# Antibody Fv variants against a GspB C-terminal domain

This site posed a problem of mixed chemistry. Its strands and loops placed methionine, leucine and valine side chains beside arginine, lysine and glutamate, so a binder had to cover hydrophobic surface while accommodating charges and backbone polar groups. The target was a type II secretion system protein GspB C-terminal domain-containing protein from Sphaerotilaceae, possibly represented by a single domain.

Target sequence: MPRLAELPDSTRRDLPKLAISGSVYSDDPASRFVMINGEVMREGARLGPELVLEHIGPRELVLRFRGQRYRQPI

Starting Fv: VH: EVQLVESGGGLVQPGGSLRLSCAASGFTILDKRIHWVRQAPGKGLEWVASILPLVGDTSYADSVKGRFTISADTSKNTAYLQMNSLRAEDTAVYYCARLLLFEYIGEKYVDYWGQGTLVTVSS VL: DIQMTQSPSSLSASVGDRVTITCRASQSVYSYLAWYQQKPGKAPKLLIYSASSLQSGVPSRFSGSRSGTDFTLTISSLQPEDFATYYCQQRQSYPFTFGQGTKVEIK

Structure prediction before any mutation:
């Protein structure tokens, strides 16, 4: 699974700017959240056109953009 | 059905205090950011303050910092705006709103606004 | 704070006209920009979110676009019910500042 920086330049230009400012990890998925642009976001959030927050890990997020999964540090 | 209902507006003298309430129904405010936006008569919209109750994160417009305090009581599903040291320029209709930045799959992206409550600061 | 400079402050147009309203951000807000319509005595109504996405229930004659820090709301064929004041709002960072508004009058 590629990191954000490993995505093609054309793909990265289409991604919205996400300001990640904290997170809570738990073994219970319903208790996980990440602070993005001042909002509490949980797994399944749509963060932009064709962009879904798929997983909140302890130190990274997994996102899906146009069917491509990628990981981003918290 | 999501609703936001403001209350607590009225006439107050300069230097006075007033507390506005924003009662929410149809959603739980704990992990949702609640905003106050005001509009002086005949003027444009001005964002005033917001709170994210889950973590207690607050933000204020410079025009109200030090005079206004936003808070929430999640057991009553209600946000509050405590307005102190009121000035004539604080005269406005005050709206509370839920301004969504992101959405979840299966939910409509919508803003929710209350009807507004009038605050008049006059001698 | 991010300032939103909206123009024009007011305009008059005829039914059927194409109307454009612009907002310029003082720094990048990416696509975190909303357009509102407000009629007298009413709360603002969201028209466009994320710069160009049409809110559900809003007529397709409304559209939004972005070029850098310049944002445009377009009404392709002005209707009598479009008499209102229009505001942009950036949602990139707090405070979520508004433009000063554009009053649209129908001739």
């Amino acid at each position: 699974m590629p990191r954000l920086a490993e995505l093609p330049d054309s793909t990265r230009r289409d991604l919205p700017k996400l300001a990640i400012s904290g997170s809570v990890y738990s073994d219970d998925p319903a208790s996980r959240f990440v602070m993005i642009n001042g909002e509490v976001m949980r797994e399944g959030a749509r963060l932009g056109p064709e962009l879904v927050l798929e997983h909140i890990g302890p130190r990274e997020l997994v996102l899906r953009f146009r069917g491509q999964r990628y990981r981003q540090p918290i | 059905e999501v609703q936001l209902v403001e209350s607590g507006g009225g006439l107050v003298q300069p230097g006075g205090s007033l507390r506005l309430s924003c009662a929410a129904s149809g959603f739980t405010i704990l992990d949702k950011r609640i905003h106050w936006v005001r509009q002086a008569p005949g003027k444009g919209l001005e964002w005033v303050a917001s709170i994210l109750p889950l973590v207690g994160d607050t933000s204020y417009a410079d025009s109200v910092k030090g005079r206004f305090t936003i808070s929430a009581d999640t057991s009553k599903n209600t946000a509050y705006l405590q307005m102190n040291s009121l000035r004539a320029e604080d005269t406005a209709v005050y709206y509370c709103a839920r301004l969504l930045l992101f959405e979840y799959i299966g939910e409509k992206y919508v803003d929710y606004w209350g009807q507004g409550t009038l605050v008049t600061v006059s001698s | 704070d991010i300032q939103m400079t909206q123009s024009p402050s007011s305009l008059s147009a005829s039914v059927g006209d194409r109307v454009t309203i612009t907002c310029r951000a003082s720094q990048s807000v990416y696509s975190y920009l909303a357009w509102y319509q407000q009629k007298p005595g009413k709360a603002p109504k969201l028209l466009i979110y994320s710069a160009s996405s049409l809110q559900s229930g809003v007529p397709s004659r409304f559209s939004g676009s972005r070029s850098g820090t310049d944002f445009t709301l377009t009404i392709s064929s002005l209707q009598p019910e479009d008499f209102a004041t229009y505001y942009c709002q950036q949602r990139q960072s707090y405070p979520f500042t508004f433009g000063q508004g554009t009053k649209v009058e129908i001739k």

All structures and binding changes were computed from modelled interfaces, and none was measured. Numbering is sequential along each chain. H: and L: mark the binder's heavy and light chains, and target residues carry no prefix. Each variant was built on and compared with the template, the best design up to that point.

## The Val40–Arg42 edge and the Leu18–Leu47 patch

In complex with the target, H:D31Y/H:L101H/L:Y32L was predicted to be strongly affinity-reducing. In the template, H:Asp31 formed a salt bridge with Arg42, H:Leu101 lay against Asn37 and Glu39, and L:Tyr32 hydrogen-bonded to Asn37 and the Lys17 backbone. The variant could not be placed reliably, so the loss could not be traced to any one of these sites.

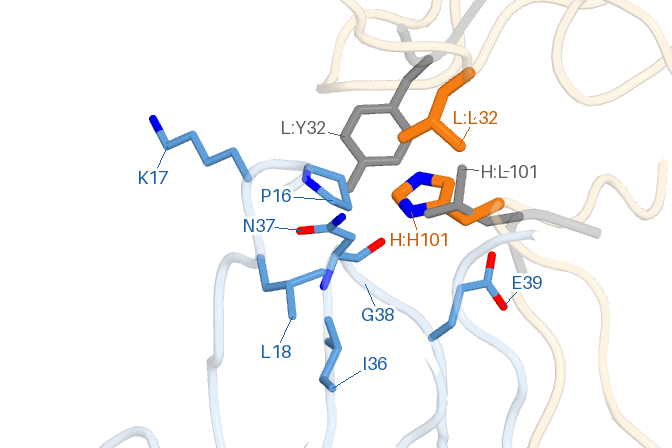
H:L101H and L:Y32L near Lys17, Asn37 and Glu39, with old side chains gray, new ones orange and target residues blue. The close-ups each come from a single predicted structure, whose polar contacts are dashed; the text counts only contacts that most of the models share.

The modelled effect of H:D31L/H:F102I was to weaken binding greatly. H:Phe102 of CDR-H3 had spanned Leu18, Ile36, Asn37, Met41 and Leu47, whereas isoleucine reached only Met41 and Ala45. In CDR-H1, H:Leu31 gave up the Arg42 salt bridge and merely grazed Val40. Both replacements were hydrophobic, but neither reproduced the original fit.

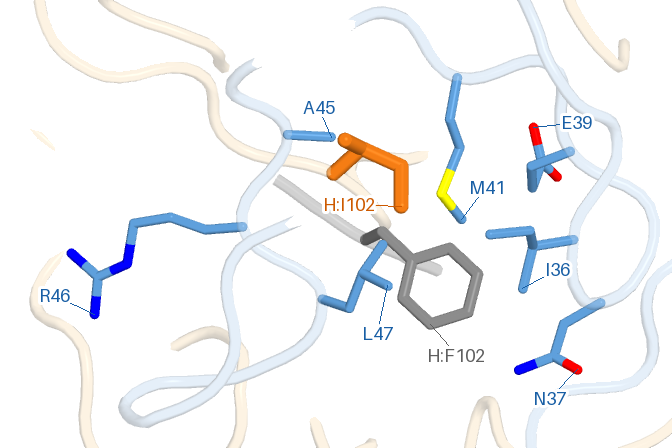
H:F102I with Ile36, Asn37, Met41, Ala45 and Leu47.

The complex bearing H:D31S/H:Y104R was predicted to be much looser than the template's. H:Tyr104 had covered Met41, Arg42 and Ala45, while arginine only brushed Arg46, plausibly a poor neighbour for another positive charge. H:Ser31 lacked the salt bridge, and L:Tyr32 lost both hydrogen bonds, suggesting a disturbance across the interface.

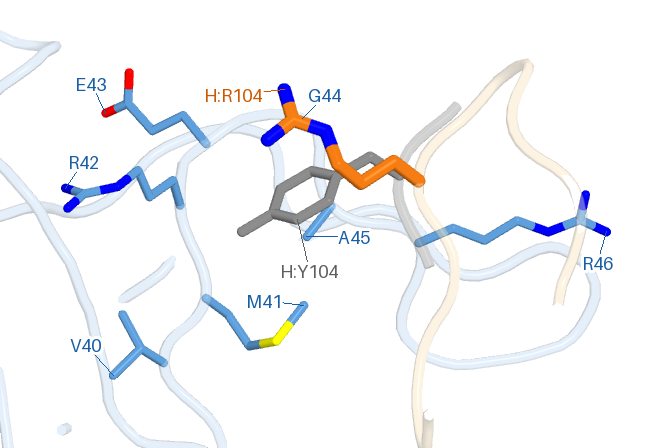
H:Y104R with Met41, Arg42, Ala45 and Arg46.

With H:F102L/L:Y94F, computed binding deteriorated. H:Leu102 retained Met41 and Leu47 but no longer reached Leu18, Ile36 or Asn37. Neither residue at L:94, in CDR-L3, made steady contact with the target. The likelier cause was therefore the removal of the aromatic ring, whose breadth neither leucine nor isoleucine had matched.

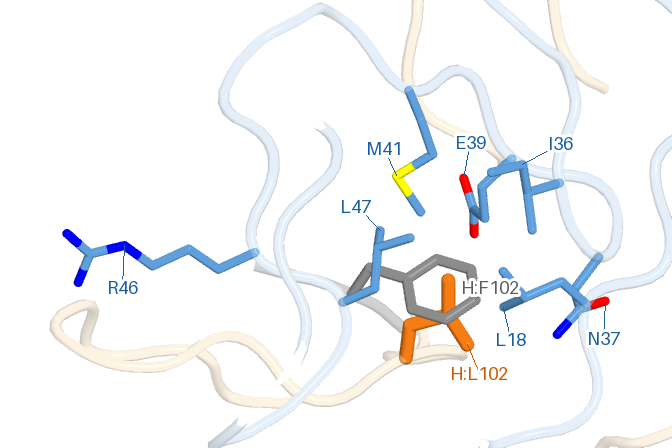
H:F102L with Leu18, Ile36, Asn37, Met41 and Leu47.

The H:D31V/H:V55F variant was affinity-reducing in the model. In CDR-H2, H:Val55 had only skimmed Phe33, and phenylalanine spread over Gly22, Ser23, Val24, Met35 and Val40. H:Val31 met Phe33 instead of Val40 and Arg42, while H:Glu107 took up a salt bridge with Arg42. However, H:Phe102 lost Ile36 and Asn37, so the peripheral gains may have come at the expense of the centre.

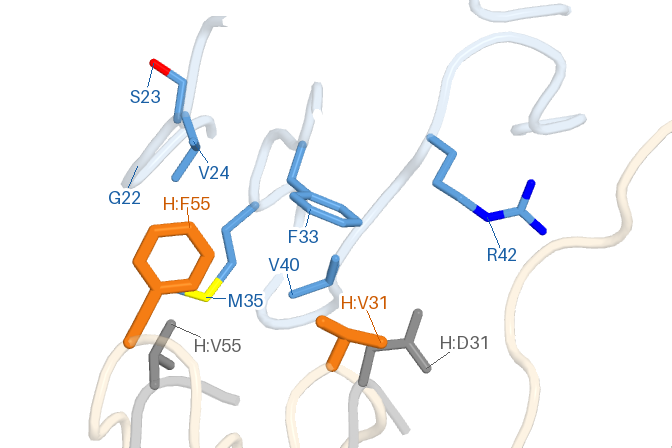
H:V55F and H:D31V with Val24, Phe33, Met35, Val40 and Arg42.

## CDR-H3 and the Gly38–Arg46 segment

H:E103Q/H:I105E/L:Q92L was predicted to leave binding about as it was. H:Gln103 lost the glutamate's salt bridge and side-chain packing with Arg46 but kept the hydrogen bond between their backbones. H:Glu105, like the isoleucine before it, made only glancing contacts, and L:Leu92 just reached Lys17. The salt bridge appeared dispensable, although compensation by the other changes could not be excluded. The template was retained.

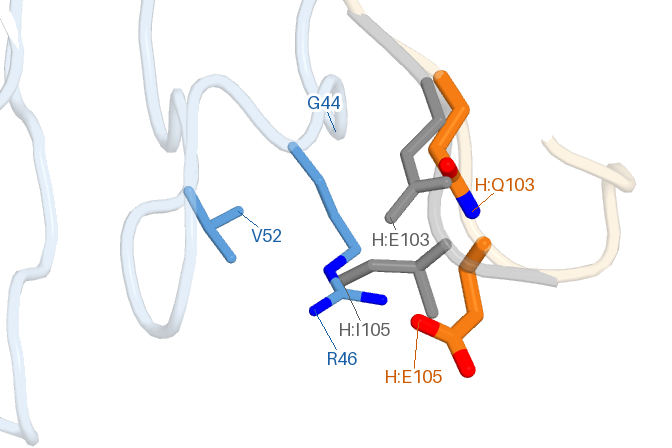
H:E103Q and H:I105E with Gly44, Arg46 and Val52.

A far looser complex was computed for H:R33K/H:L101V/H:E103Q. H:Lys33 preserved the arginine's hydrogen bond to the Gly38 backbone, and H:Gln103 behaved as before. The shorter H:Val101 kept Glu39 but lost Asn37, and L:Tyr32 no longer rested against Lys17. Since H:E103Q had just been tolerated, the other two changes were more suspect, though these modest contact losses did not fully explain the drop.

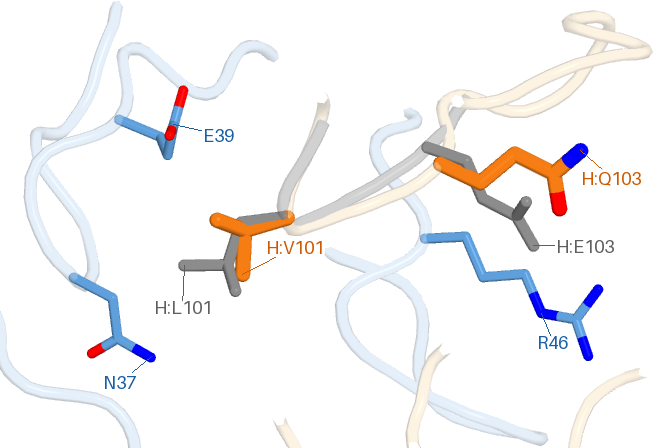
H:E103Q and H:L101V with Asn37, Glu39 and Arg46.

With H:R33N/H:L52M/H:Y104V, predicted binding fell steeply. H:Asn33 held the Gly38 hydrogen bond and added one to Glu39, and H:Met52 covered Met35 and Val40 as leucine had. H:Val104, however, made no lasting contact, probably being too short to reach Met41 and Arg42. L:Tyr32 also lost its hydrogen bond to Asn37.

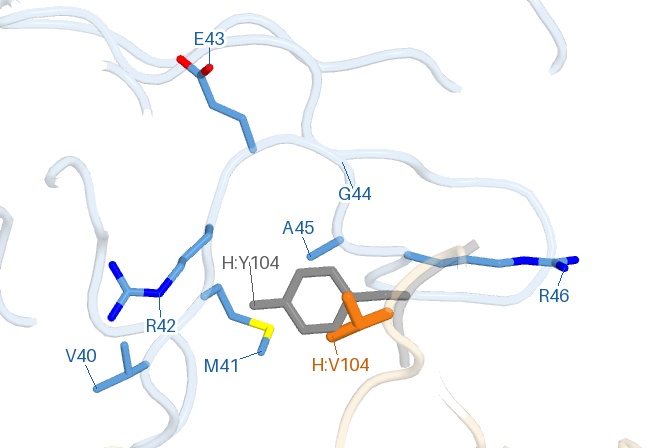
H:Y104V with Met41, Arg42 and Ala45.

H:L101P/H:Y104K/L:Y30T was modelled as strongly affinity-reducing. H:Pro101 lost Asn37 and scarcely met Glu39. H:Lys104, like arginine, left the tyrosine's site and only grazed Arg46, again suggesting that a cation was ill-suited between two target arginines. In CDR-L1, L:Thr30 kept Lys17 and added Pro16, but neighbouring L:Tyr32 lost its bond to Asn37.

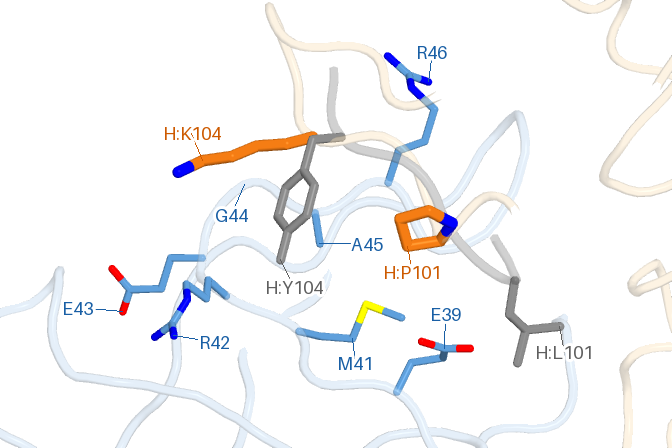
H:Y104K and H:L101P with Glu39, Met41, Arg42 and Arg46.

The expected effect of H:R33K/H:Y104F/L:Y32H was to weaken binding severely. No dependable binding geometry emerged, so the fate of the original contacts was unknown. The changes looked conservative, yet phenylalanine lacks the tyrosine hydroxyl, and histidine might not span Lys17 and Asn37 as L:Tyr32 had.

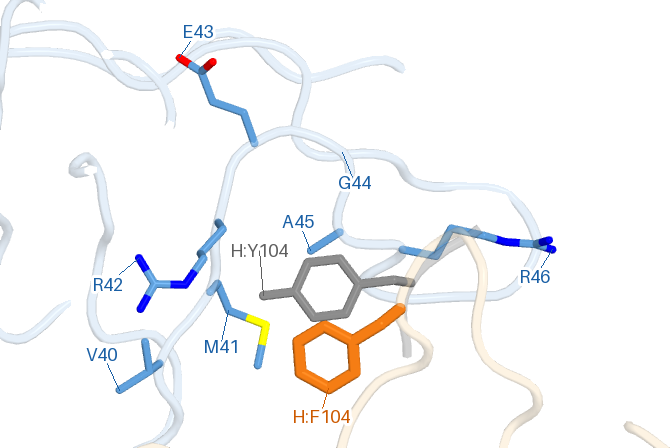
H:Y104F with Met41, Arg42 and Ala45.

The complex bearing H:L30I/H:I105P/L:F96W was predicted to be tighter than the template's. H:Ile105 had made only fleeting contact with Gly44 and Val52, whereas proline settled against Arg42, Gly44 and Ala45. Its compact ring may have suited this turn of the target while stiffening CDR-H3. L:Trp96 newly brushed Glu39, and H:30 remained out of contact. Proline was the likeliest contributor but was not tested alone. This variant became the template.

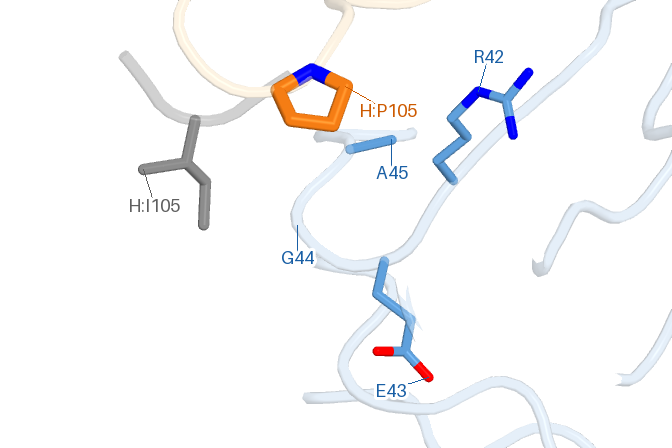
H:I105P with Arg42, Glu43, Gly44 and Ala45, the old binder laid onto the new pose.

## The light-chain and CDR-H2 flanks

With L:Y30D/L:Y32E/L:W96N, computed binding deteriorated sharply. Acidic residues might seem natural partners for Lys17, but L:Asp30 only preserved the existing contact, without a salt bridge. L:Glu32 lost all of the tyrosine's interactions with Lys17 and Asn37, and L:Asn96 no longer reached Glu39. Opposite charge evidently did not make up for the removal of three aromatic side chains.

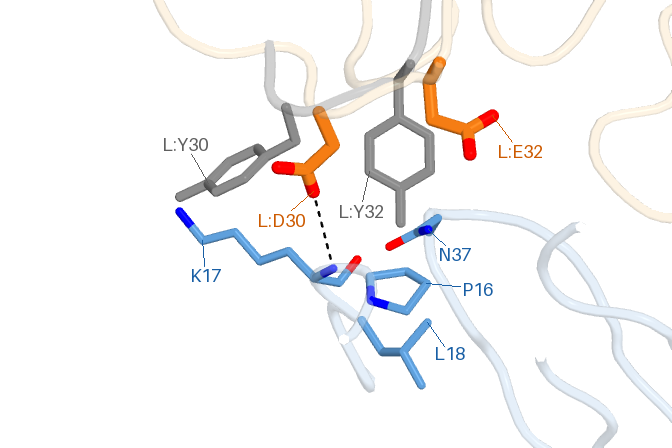
L:Y32E and L:Y30D with Pro16, Lys17, Leu18 and Asn37.

H:L99Y/L:S53K was predicted to be affinity-reducing. H:Tyr99, at the base of CDR-H3, touched Glu39 as lightly as leucine had, and L:53 in CDR-L2 stayed clear of the target. H:Glu103 lost packing against Arg46, and H:Pro105 lost Ala45. The bulkier residue may have shifted the loop, but direct contacts offered no explanation.

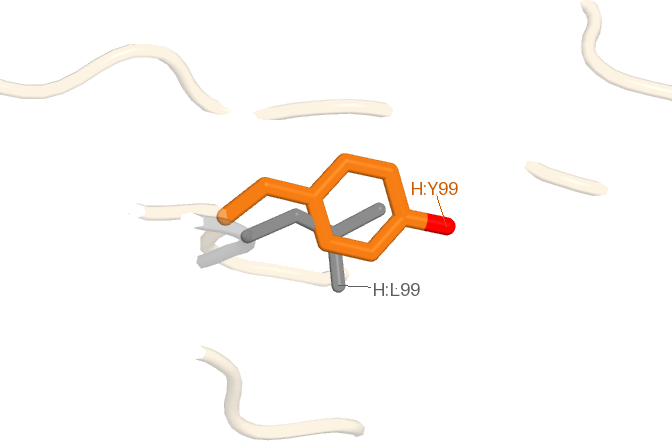
H:L99Y, with no target residue close enough to be drawn.

The modelled effect of H:L52F/H:L54Y/H:P105G was to weaken binding greatly, and the resulting arrangement was too uncertain to assign contacts. The two CDR-H2 leucines had covered Phe33, Met35 and Val40, where aromatic rings may have been too bulky. Glycine also removed the proline ring that had lain against the Arg42–Ala45 turn. These effects could not be separated.

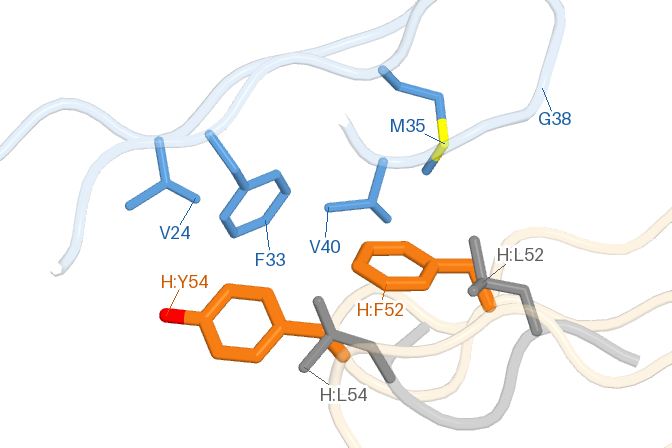
H:L52F and H:L54Y with Phe33, Met35 and Val40.

## CDR-H3 around Asn37 and Glu39

The complex formed with H:L101Y/L:Y30F was predicted to be much looser. H:Tyr101 kept the leucine's partners, added Met41 and hydrogen-bonded to Asn37, while L:Phe30 moved from Lys17 to Pro16. H:Tyr104 gained a bond to the Arg42 backbone, but H:Phe102 lost Leu18 and Ile36. A large ring at H:101 may have displaced its neighbour from the hydrophobic patch, outweighing the new hydrogen bonds.

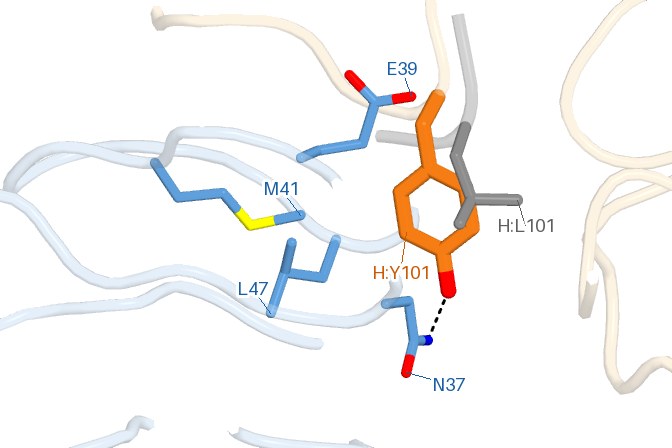
H:L101Y with Asn37, Glu39, Met41 and Leu47.

With H:L101Y/H:F102I/L:Y32N, expected binding fell far below the template's. The model found no convincing way to seat this variant. It removed both the ring spanning the Leu18–Leu47 patch and the tyrosine bridging Lys17 and Asn37. The result agreed with earlier variants at these positions without isolating any change.

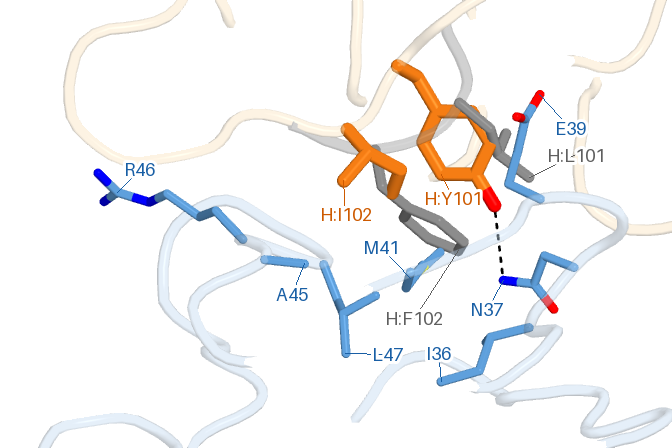
H:F102I and H:L101Y with Ile36, Asn37, Met41 and Leu47.

H:L100N/H:E103Q was predicted to be affinity-enhancing. H:Leu100 had made no steady contact, and asparagine only brushed Glu39, but the backbone of H:101 gained a hydrogen bond to that glutamate. H:Gln103 kept its backbone bond and packing with Arg46 without the salt bridge, while H:Phe102 lost contact with Glu39. Because H:E103Q had earlier appeared in a neutral variant, a loop adjustment caused by H:Asn100 was a plausible source of the gain. Both changes entered the template.

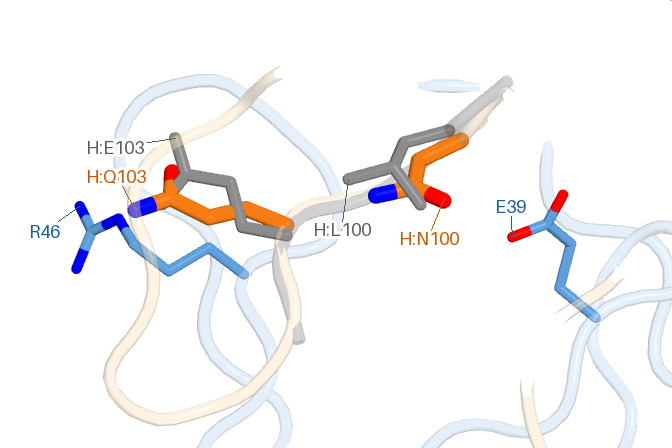
H:E103Q and H:L100N with Glu39 and Arg46.

The computed effect of H:L101Q/H:Y104Q was to strengthen binding. H:Gln101 exchanged the leucine's packing for a hydrogen bond to Asn37 and kept the backbone bond to Glu39. H:Gln104 still lay against Met41, the tyrosine's remaining partner in this template, and added hydrogen bonds to the Val40 and Arg42 backbones. H:Phe102 regained Glu39 and bonded to it through its backbone, although H:Asp31 lost its salt bridge to Arg42. Slender, neutral amides apparently reached these polar groups without displacing the phenylalanine. Both changes were kept, and their separate contributions remained unresolved.

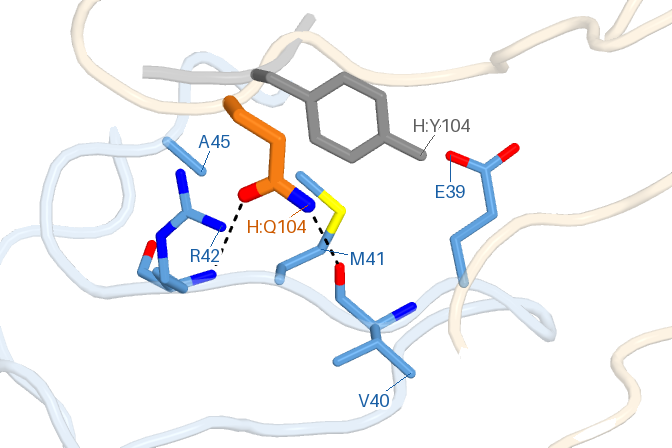
H:Y104Q with Glu39, Val40, Met41, Arg42 and Ala45.

## The interface as a whole

The best design carried H:L30I/H:L100N/H:L101Q/H:E103Q/H:Y104Q/H:I105P/L:F96W. It was predicted to bind far better than the starting Fv, with a confidently modelled interface.

Final Fv: VH: EVQLVESGGGLVQPGGSLRLSCAASGFTIIDKRIHWVRQAPGKGLEWVASILPLVGDTSYADSVKGRFTISADTSKNTAYLQMNSLRAEDTAVYYCARLNQFQQPGEKYVDYWGQGTLVTVSS VL: DIQMTQSPSSLSASVGDRVTITCRASQSVYSYLAWYQQKPGKAPKLLIYSASSLQSGVPSRFSGSRSGTDFTLTISSLQPEDFATYYCQQRQSYPWTFGQGTKVEIK

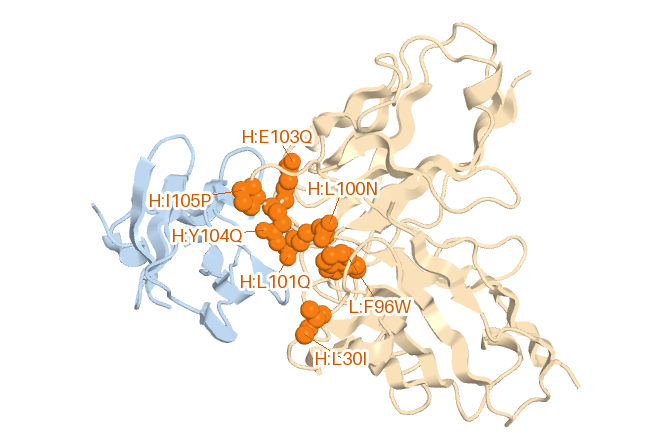
The whole final complex, with the target pale blue, the binder pale orange and side chains that differ from the start as orange spheres.

The predictions favoured an interface carried by CDR-H3, with phenylalanine at H:102 covering Leu18, Ile36, Met41 and Leu47. Around it they favoured neutral polar side chains: glutamine at H:101 for Asn37, glutamine at H:104 for the Val40 and Arg42 backbones, and asparagine at H:100. Proline at H:105 suited the Arg42–Ala45 turn. At H:103, the backbone bond to Arg46 persisted and the negative charge appeared unnecessary.

On the flanks, the preferred design kept H:Arg33 bonded to the Gly38 backbone and aliphatic residues at H:52, H:54 and H:55 against Val40, Phe33 and Met35. H:Asp31 remained beside Val40, with H:Glu107 supplying the salt bridge to Arg42. Tyrosines stayed at L:30 and L:32, the former finally lying against Pro16 and Phe65, and the latter against Pro16 and Leu47 with a bond to the Leu47 backbone.

The predictions disfavoured variants with aliphatic replacements at H:102, cations or valine at H:104, rings or valine at H:101, aromatic residues at the CDR-H2 contacts, or replacements of H:Asp31, H:Arg33 or L:Tyr32. Because changes were always tested in combination, each of these preferences was an inference. Overall, the model favoured one well-seated aromatic ring surrounded by hydrogen bonds, with no added bulk that might dislodge it.